# Fitting a minibinder to a Listeria thiol peroxidase

This site on the thiol peroxidase of Listeria monocytogenes serotype 4b poses a problem of mixed chemistry. Exposed hydrophobic side chains lie among charged residues and loop backbone, so a binder must cover greasy surfaces while accommodating their polar neighbours.

Target sequence: MTQVTFKHNPVTLVGTERKVGDKAPNFTVVNRDLEEVTLHDYDGKVRLISVVPSIDTSVCSTQTRKFNEEASNLDNTVVLTISVDLPFAQKKWCAAEGLPNAITLSDHRDLSFGEAYGVVMKELRLLARSVFVVNAAGEIVYTEVVPEGSDHPNYEAAIEAAKKA

Starting minibinder, 66 residues: HLSLVERERALDEAQERAYASYRRLRAAGGMSEEELAQAVQRENPGADSHYYRILARRFAFILDNQ

Modelled complex:
């Protein structure tokens, strides 16, 4: 089992680890209106998938803001923020942070995304901080699982990957 | 019988109440993580003890990473 740390405490990742070149696996998550959303609902678009452990933490707020400011304006690109927070919690957070147009998706019901992408933190049942970029054809072109979860992801590398996708 | 929206809202409200219980109980001190989970469960019944152990870990994570 792969391990990362959070505040230097080890956590175990479970699920299927993904690498660049993989066909992006499907998942079923829930938007803030309680509608089911899948990867394929965005077929034909570049998908920057921003994964956060919990939107109630400070790094998660910056990650969500940074990607929405710098990547959502890219041609044919959507930013998807995924966490296990409940849909109403995500909705309240977006309103409070002034990001009403951010796409937040909840993996709370069955960890469909987390298992498919290998980012479930077993001990917490939260998602490890990570970023995936899926090109318009449905292939993974960028992966990052942040080794220390309190650190930021590499924003520049992820955004550059989305630009080139 | 509750609609999907009503069930999801009730779940959200229940977790908010559980979090409020957790914060208060942890601030008072003197409890292990297992004791905290059990105390939160007693104040917020509705699921099994495994669920509250997971919630307590998540709440600790959130508080420690504010």
């Amino acid at each position: 089992m792969t391990q990362v740390t959070f505040k230097h405490n080890p956590v175990t990742l479970v699920g299927t680890e993904r690498k660049v070149g993989d066909k992006a696996p499907n998942f079923t998550v829930v938007n803030r209106d309680l509608e089911e959303v899948t990867l394929h609902d965005y077929d034909g678009k570049v998908r920057l998938i921003s994964v956060v452990p919990s939107i109630d933490t400070s790094v998660c707020s910056t990650q969500t803001r940074k990607f929405n400011e710098e990547a959502s304006n890219l041609d044919n690109t959507v930013v998807l923020t995924i966490s296990v927070d409940l849909p109403f919690a995500q909705k309240k957070w977006c309103a409070a942070e002034g990001l009403p147009n951010a796409i937040t998706l909840s993996d709370h019901r069955d960890l469909s995304f987390g298992e498919a992408y290998g980012v479930v933190m077993k001990e917490l049942r939260l998602l490890a901080r990570s970023v995936f970029v899926v090109n318009a054809a449905g292939e993974i072109v960028y992966t990052e699982v942040v080794p220390e979860g309190s650190d930021h992801p590499n924003y520049e590398a992820a955004i550059e990957a989305a630009k080139k996708a | 019988h509750l609609s999907l929206v009503e069930r999801e809202r009730a779940l959200d409200e229940a977790q908010e109440r559980a979090y409020a219980s957790y914060r208060r109980l942890r601030a008072a001190g003197g409890m292990s993580e297992e004791e905290l989970a059990q105390a939160v469960q007693r104040e917020n019944p509705g699921a099994d003890s495994h669920y509250y152990r997971i919630l307590a870990r998540r709440f600790a994570f959130i508080l420690d990473n504010q």

The structures and binding effects described here may be plausible, but all are computed and none is measured. Each design introduces mutations into the template, meaning the best binder so far, and is compared with it.

## Helix 1 and the end of helix 3

Problem: How does p.Asp12Tyr, in helix 1, affect the starting binder?

Solution: It is expected to enhance affinity, and Tyr12 enters the template. Asp12 touches target Phe88 and forms a salt bridge with target Lys92, whereas tyrosine lies against Phe88 and neighbouring Ala89. Binder Glu16 also loses its bridge to Lys92, suggesting that covering this hydrophobic patch outweighs the charge pairing.

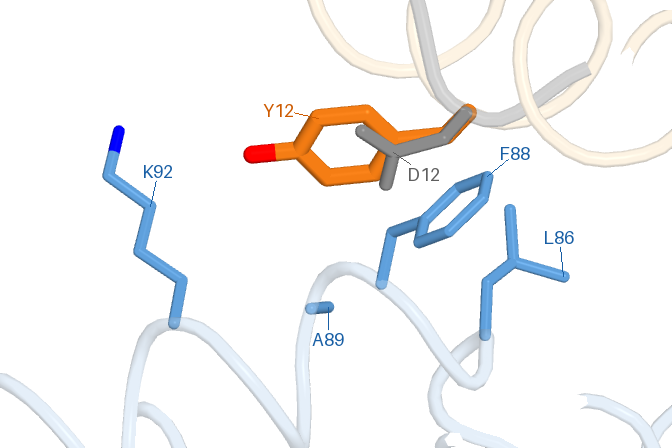
The p.Asp12Tyr site, with the old side chain gray, the new one orange, and target Leu86, Phe88, Ala89 and Lys92 blue. Here and below, any dashes link polar atoms that lie close in one sampled model; a bond that most other predictions lack is treated as absent in the text.

Problem: What follows from p.Glu8Met + p.Tyr12Lys + p.Asn65Tyr, spanning helices 1 and 3?

Solution: The design underperforms in silico. Met8 makes nonpolar contacts but lacks glutamate's links to target His108 and Arg109, and Lys12 lets go of target Phe88 and Ala89. Tyr65 reaches target Phe6, Lys7 and Ser150 but loses the backbone bond to Ser58. The helix 1 losses may dominate, though no mutation is isolated.

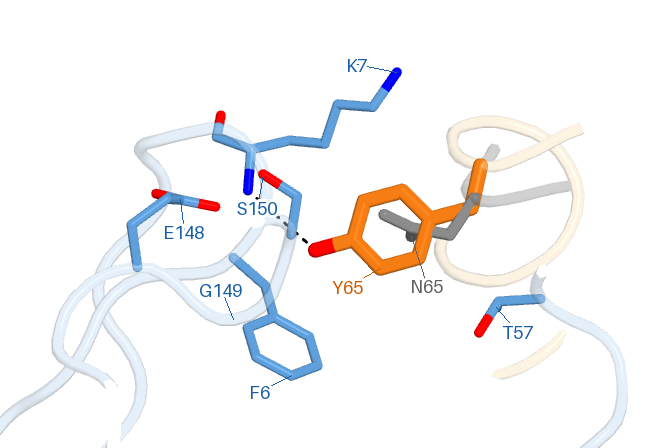
The p.Asn65Tyr site with target Phe6, Lys7, Thr57 and Ser150.

## Positions away from the contact surface

Problem: Does p.Ala14Phe, in helix 1, make a difference?

Solution: It ranks higher and is carried forward. Neither residue makes lasting contact with the target. Binder Arg58 gains a hydrogen bond to the backbone of target Leu124 and contact with Arg125, so the benefit may be indirect.

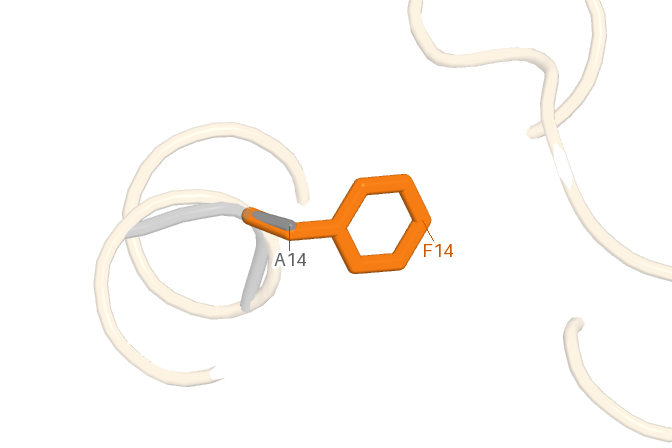
The p.Ala14Phe site, with no target residue near enough to draw.

Problem: What does p.Glu33Leu do in helix 2?

Solution: The calculation disfavors it. Position 33 stays off the interface, while contacts shift elsewhere: binder Glu8 leaves target Phe88, and binder Phe61 trades target Leu124 for Thr57. These shifts do not clearly explain the result.

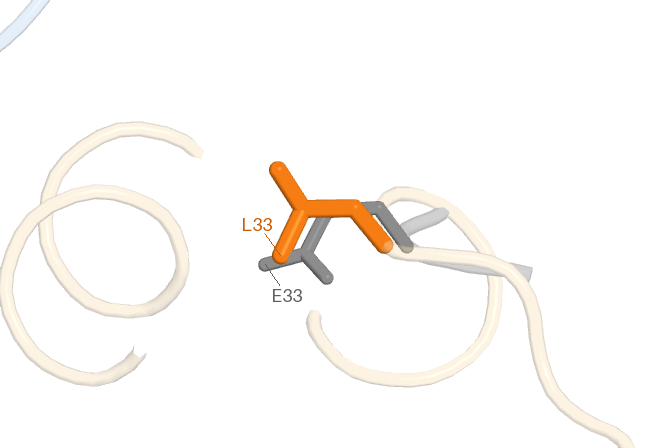
The p.Glu33Leu site, with no target residue within drawing range.

## Helix 3 and the target's loops

Problem: How does p.Arg57Tyr fare in helix 3?

Solution: It is predicted to diminish binding. Arg57 donates a hydrogen bond to the backbone of target Glu123, while tyrosine instead rests against target Leu124. The new packing apparently fails to repay the lost bond.

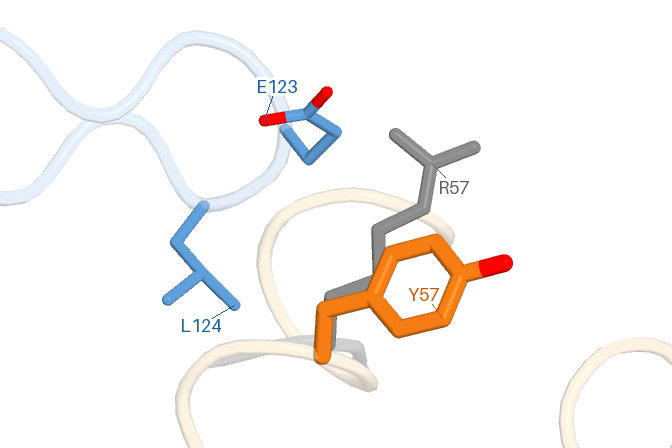
The p.Arg57Tyr site with target Glu123 and Leu124.

Problem: One turn along, what is the effect of p.Phe61Gln?

Solution: The design ranks far lower. Phe61 nestles among target Phe6, Pro53, Leu124 and Leu126, and with glutamine the binder cannot be placed reliably. A polar amide is probably a poor substitute for a ring in this hydrophobic pocket.

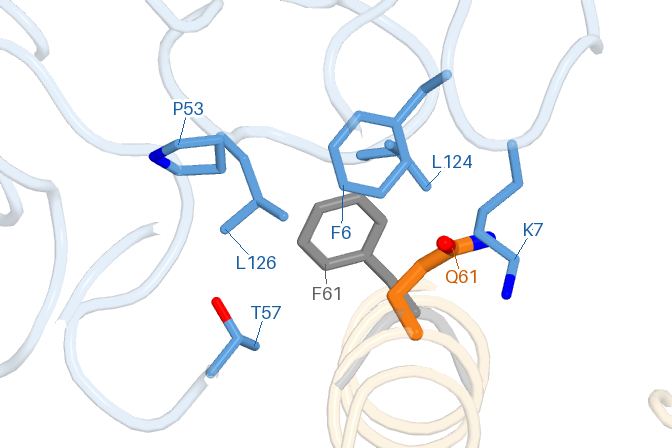
The p.Phe61Gln site with target Phe6, Pro53, Leu124 and Leu126.

## Across both contact helices

Problem: What happens with p.Glu8Phe, in helix 1?

Solution: It is expected to reduce affinity sharply. Glu8 hydrogen-bonds to target His108 and pairs with Arg109 while touching Leu34 and Phe88. No trustworthy arrangement emerges for the mutant, plausibly because a bulky ring cannot replace the carboxylate's polar bonds.

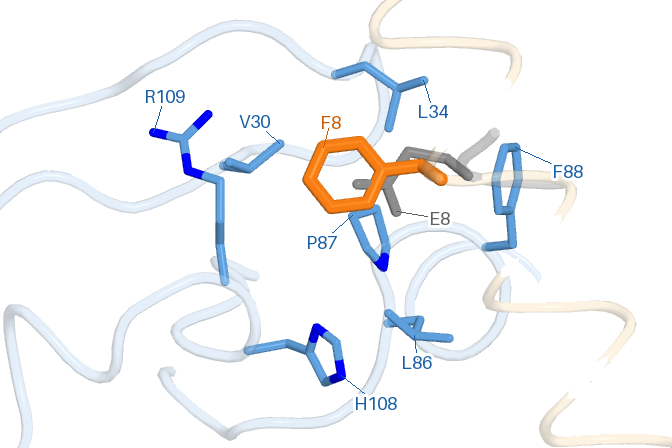
The p.Glu8Phe site with target Leu34, Phe88, His108 and Arg109.

Problem: How does p.Leu4Met + p.Ile54Trp + p.Ile62His compare with the template?

Solution: It ranks lower. Met4 only grazes target Leu34, against which leucine sits. In helix 3, Trp54 and His62 add hydrogen bonds to the target's Leu124 backbone and Asp56, respectively, but binder Arg58 loses its bonds to the target backbone. The new bonds may not offset those displaced.

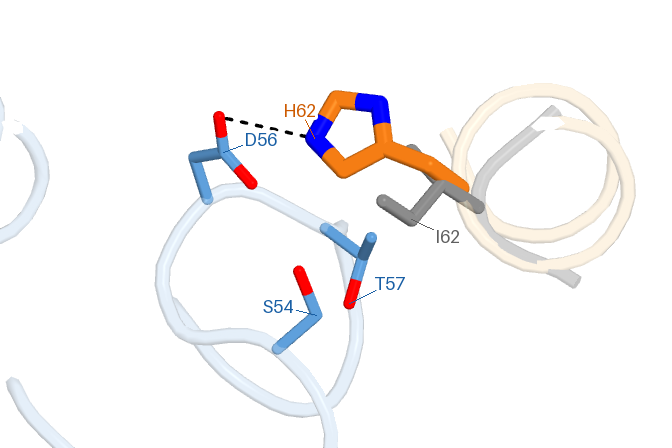
The p.Ile62His site with target Ser54, Asp56 and Thr57.

Problem: What comes of p.Val5Trp, early in helix 1?

Solution: This design underperforms in silico. Tryptophan keeps valine's contact with target Leu34 and reaches Phe88, but binder Glu8 loses its own contact with that ring. The larger residue may compete for surface already in use.

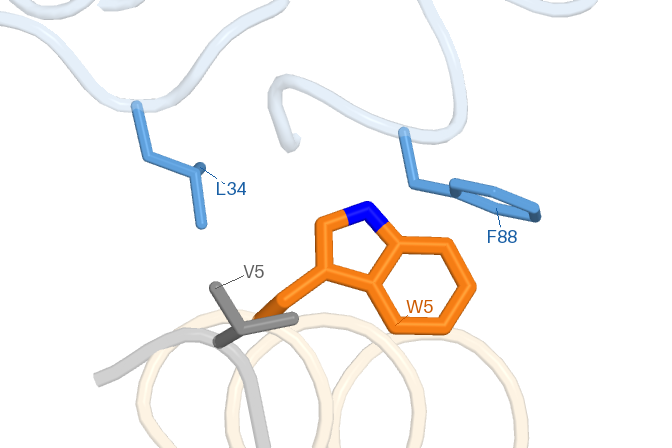
The p.Val5Trp site with target Leu34 and Phe88.

Problem: Where does p.Tyr19Phe + p.Arg57Pro + p.Asn65Asp rank?

Solution: It ranks lower than the template. Position 19, in helix 1, remains out of contact, and Asp65 hydrogen-bonds to target Ser58. Pro57 touches target Leu124 but gives up the Glu123 backbone bond, and binder Arg58 shifts toward target Val84. Proline may distort helix 3, although its share cannot be separated.

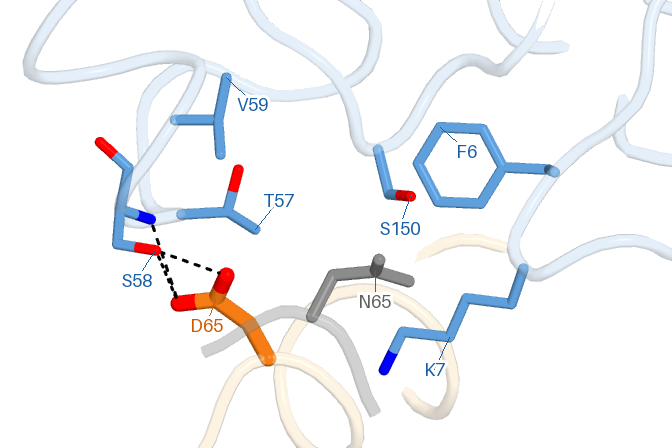
The p.Asn65Asp site with target Phe6, Thr57 and Ser58.

Problem: How does helix 1 respond to p.Leu11Asn?

Solution: The mutation is predicted to diminish binding. Both residues touch target Leu86, but the shorter, polar asparagine is presumably a poorer partner for that hydrocarbon side chain.

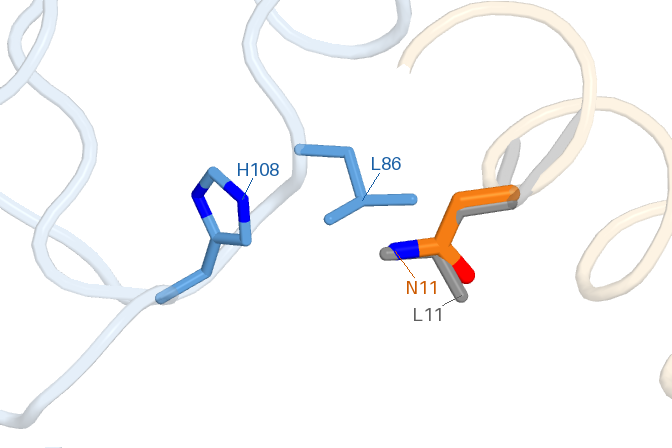
The p.Leu11Asn site with target Leu86 and His108.

Problem: What does p.Ile54Trp do on its own?

Solution: It is disfavored by the calculation. Like isoleucine, tryptophan leans on target Arg125, and it adds a bond to the Leu124 backbone. Binder Arg58, however, abandons the backbone of target Leu124 and Arg125 for Val84 and Asp85. The indole seems to displace a useful neighbour.

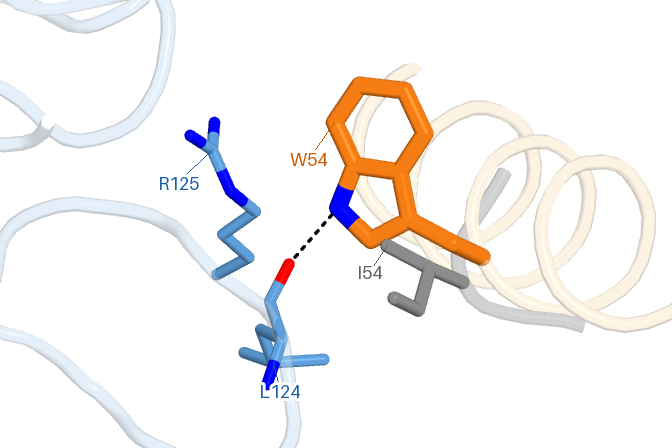
The p.Ile54Trp site with target Leu124 and Arg125.

Problem: What is the result of p.Leu4Trp, near the start of helix 1?

Solution: It is expected to reduce affinity. Leucine touches target Leu34, while tryptophan also bonds to its backbone and reaches Val30 and Arg109. Losses elsewhere, including the bond from binder Arg57 to target Glu123, may outweigh these local gains.

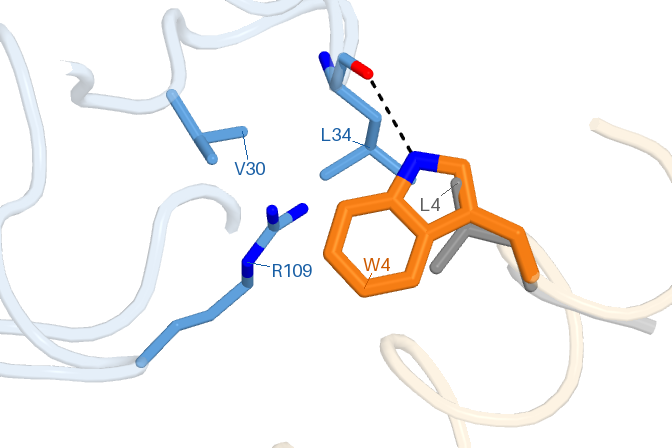
The p.Leu4Trp site with target Val30, Leu34 and Arg109.

Problem: How does p.Leu4Ala + p.Arg9Ala + p.Leu11Gly, all in helix 1, turn out?

Solution: The design underperforms severely in silico, and its placement is uncertain. The original side chains cover target Leu34, Phe88 and Leu86, respectively. Trimming them probably strips away packing, and glycine may loosen the helix, but the blame cannot be apportioned.

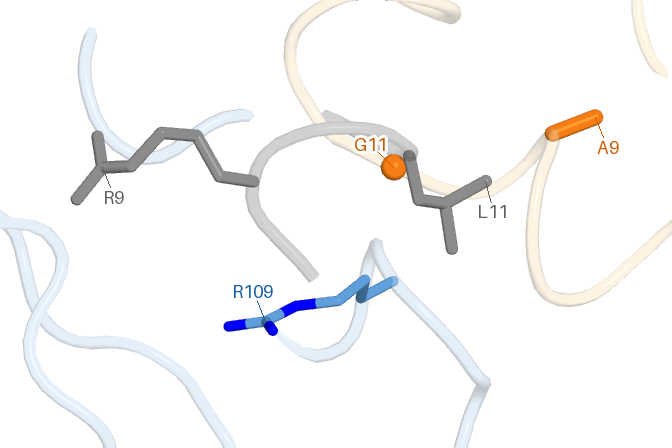
The p.Leu11Gly and p.Arg9Ala sites with target Arg109, the old binder superimposed on the new pose.

Problem: What is predicted for p.Arg9Trp + p.Ile54Glu + p.Phe61Tyr?

Solution: The combination ranks lower. Trp9 and Glu54 retain contact with target Phe88 and Arg125, respectively. Tyr61 hydrogen-bonds to target Arg129 but leaves Leu124, and binder Arg58 loses its bonds to the target backbone. That loss may matter, though no single mutation is shown to cause it.

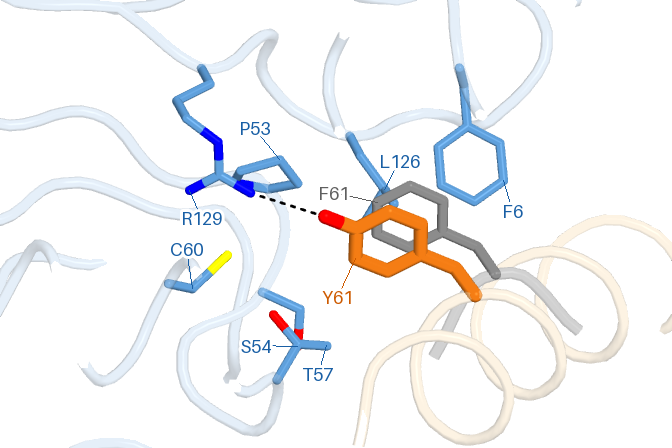
The p.Phe61Tyr site with target Phe6, Pro53, Leu126 and Arg129.

Problem: Does p.Tyr12Trp alter the ranking?

Solution: The design ranks about level, and Tyr12 stays. Tryptophan covers target Phe88 and Ala89 and adds Leu86, while binder Glu8, Arg57 and Arg58 lose hydrogen bonding. Either ring appears to suit the patch, with the extra reach perhaps cancelled by those losses.

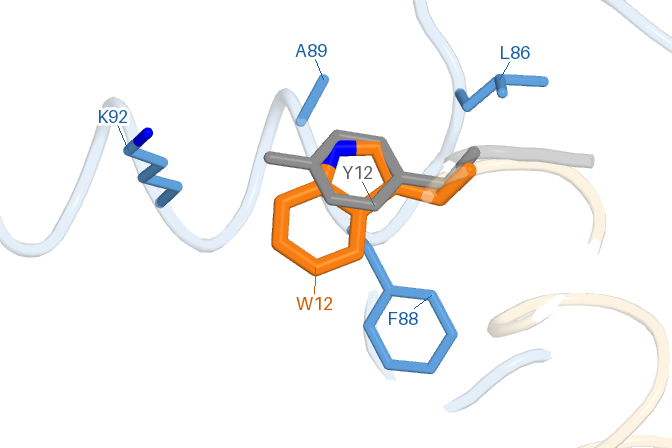
The p.Tyr12Trp site with target Leu86, Phe88, Ala89 and Lys92.

Problem: What follows from p.Phe14Gly + p.Ala20Val + p.Arg58Gln?

Solution: The set is predicted to boost binding greatly and becomes the template. Positions 14 and 20, in helix 1, hold no persistent target contact before or after. In helix 3, Gln58 preserves arginine's bonds to the backbone of target Leu124 and Arg125 without placing a positive charge beside Arg125. Relief of repulsion is a plausible reason, but the other mutations may contribute indirectly.

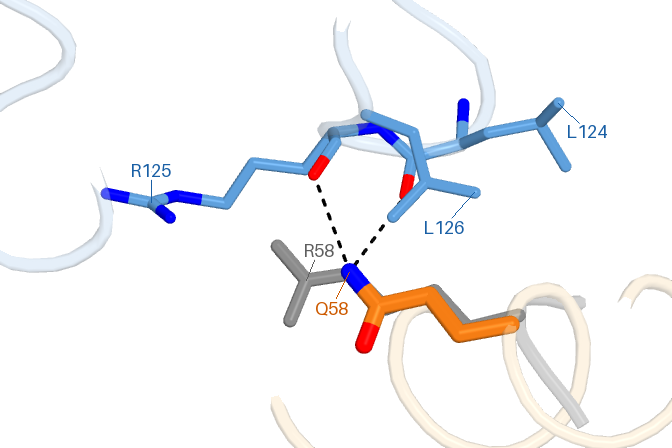
The p.Arg58Gln site with target Leu124, Arg125 and Leu126.

## The middle of helix 1

Problem: How does p.Gln15Arg compare with this template?

Solution: Predicted affinity is essentially unchanged, so Gln15 remains. Arginine also lies against target Leu86, presumably through its aliphatic stem. Some contacts lapse, including that of binder Leu11 with Leu86, at no evident net cost.

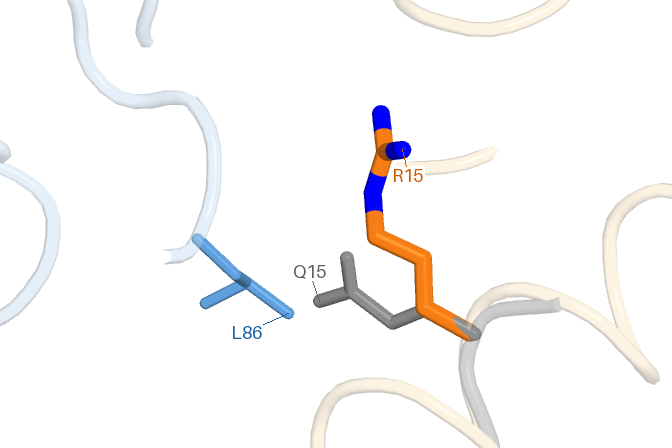
The p.Gln15Arg site with target Leu86.

Problem: What about p.Gln15Tyr?

Solution: The calculation shows no clear preference, and the template stands. Tyrosine maintains the contact with target Leu86, while binder Leu4 and Leu11 lose their target partners. Position 15 seems to tolerate varied chemistry.

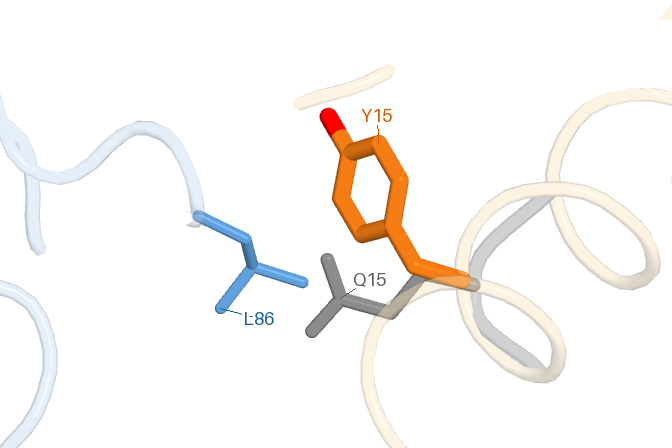
The p.Gln15Tyr site with target Leu86.

## The whole interface

The best design carries p.Asp12Tyr + p.Ala14Gly + p.Ala20Val + p.Arg58Gln relative to the starting binder, which it far outperforms in silico.

Final sequence: HLSLVERERALYEGQERAYVSYRRLRAAGGMSEEELAQAVQRENPGADSHYYRILARQFAFILDNQ

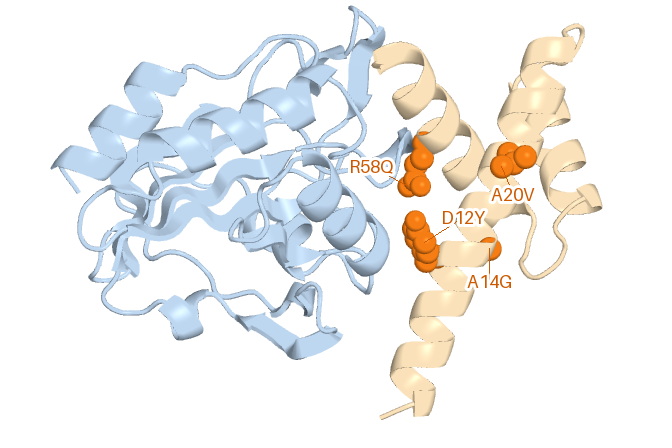
The final complex, with the target pale blue, the binder pale orange and side chains that differ from the start as orange spheres.

Along binder helix 1, the predictions favor covering target Leu34, Leu86, Phe88 and Ala89 with aliphatic residues at positions 4, 5 and 11 and an aromatic ring at 12. They strongly prefer glutamate to phenylalanine at position 8, facing target His108 and Arg109, while position 15 is permissive.

Along helix 3, they favor Phe61 in the hydrophobic pocket, isoleucine at 54, and hydrogen-bond donors at 57 and 58 for the target backbone from Glu123 to Arg125. Arginine serves at 57, and neutral glutamate-sized glutamine at 58, although the latter is tested only alongside other mutations.

The calculations argue against polar amides at binder positions 11 and 61, tryptophan at 4, 5 or 54, and trimming several helix 1 contact residues together. An added contact is not enough to raise a design's rank, particularly when existing ones are lost in exchange.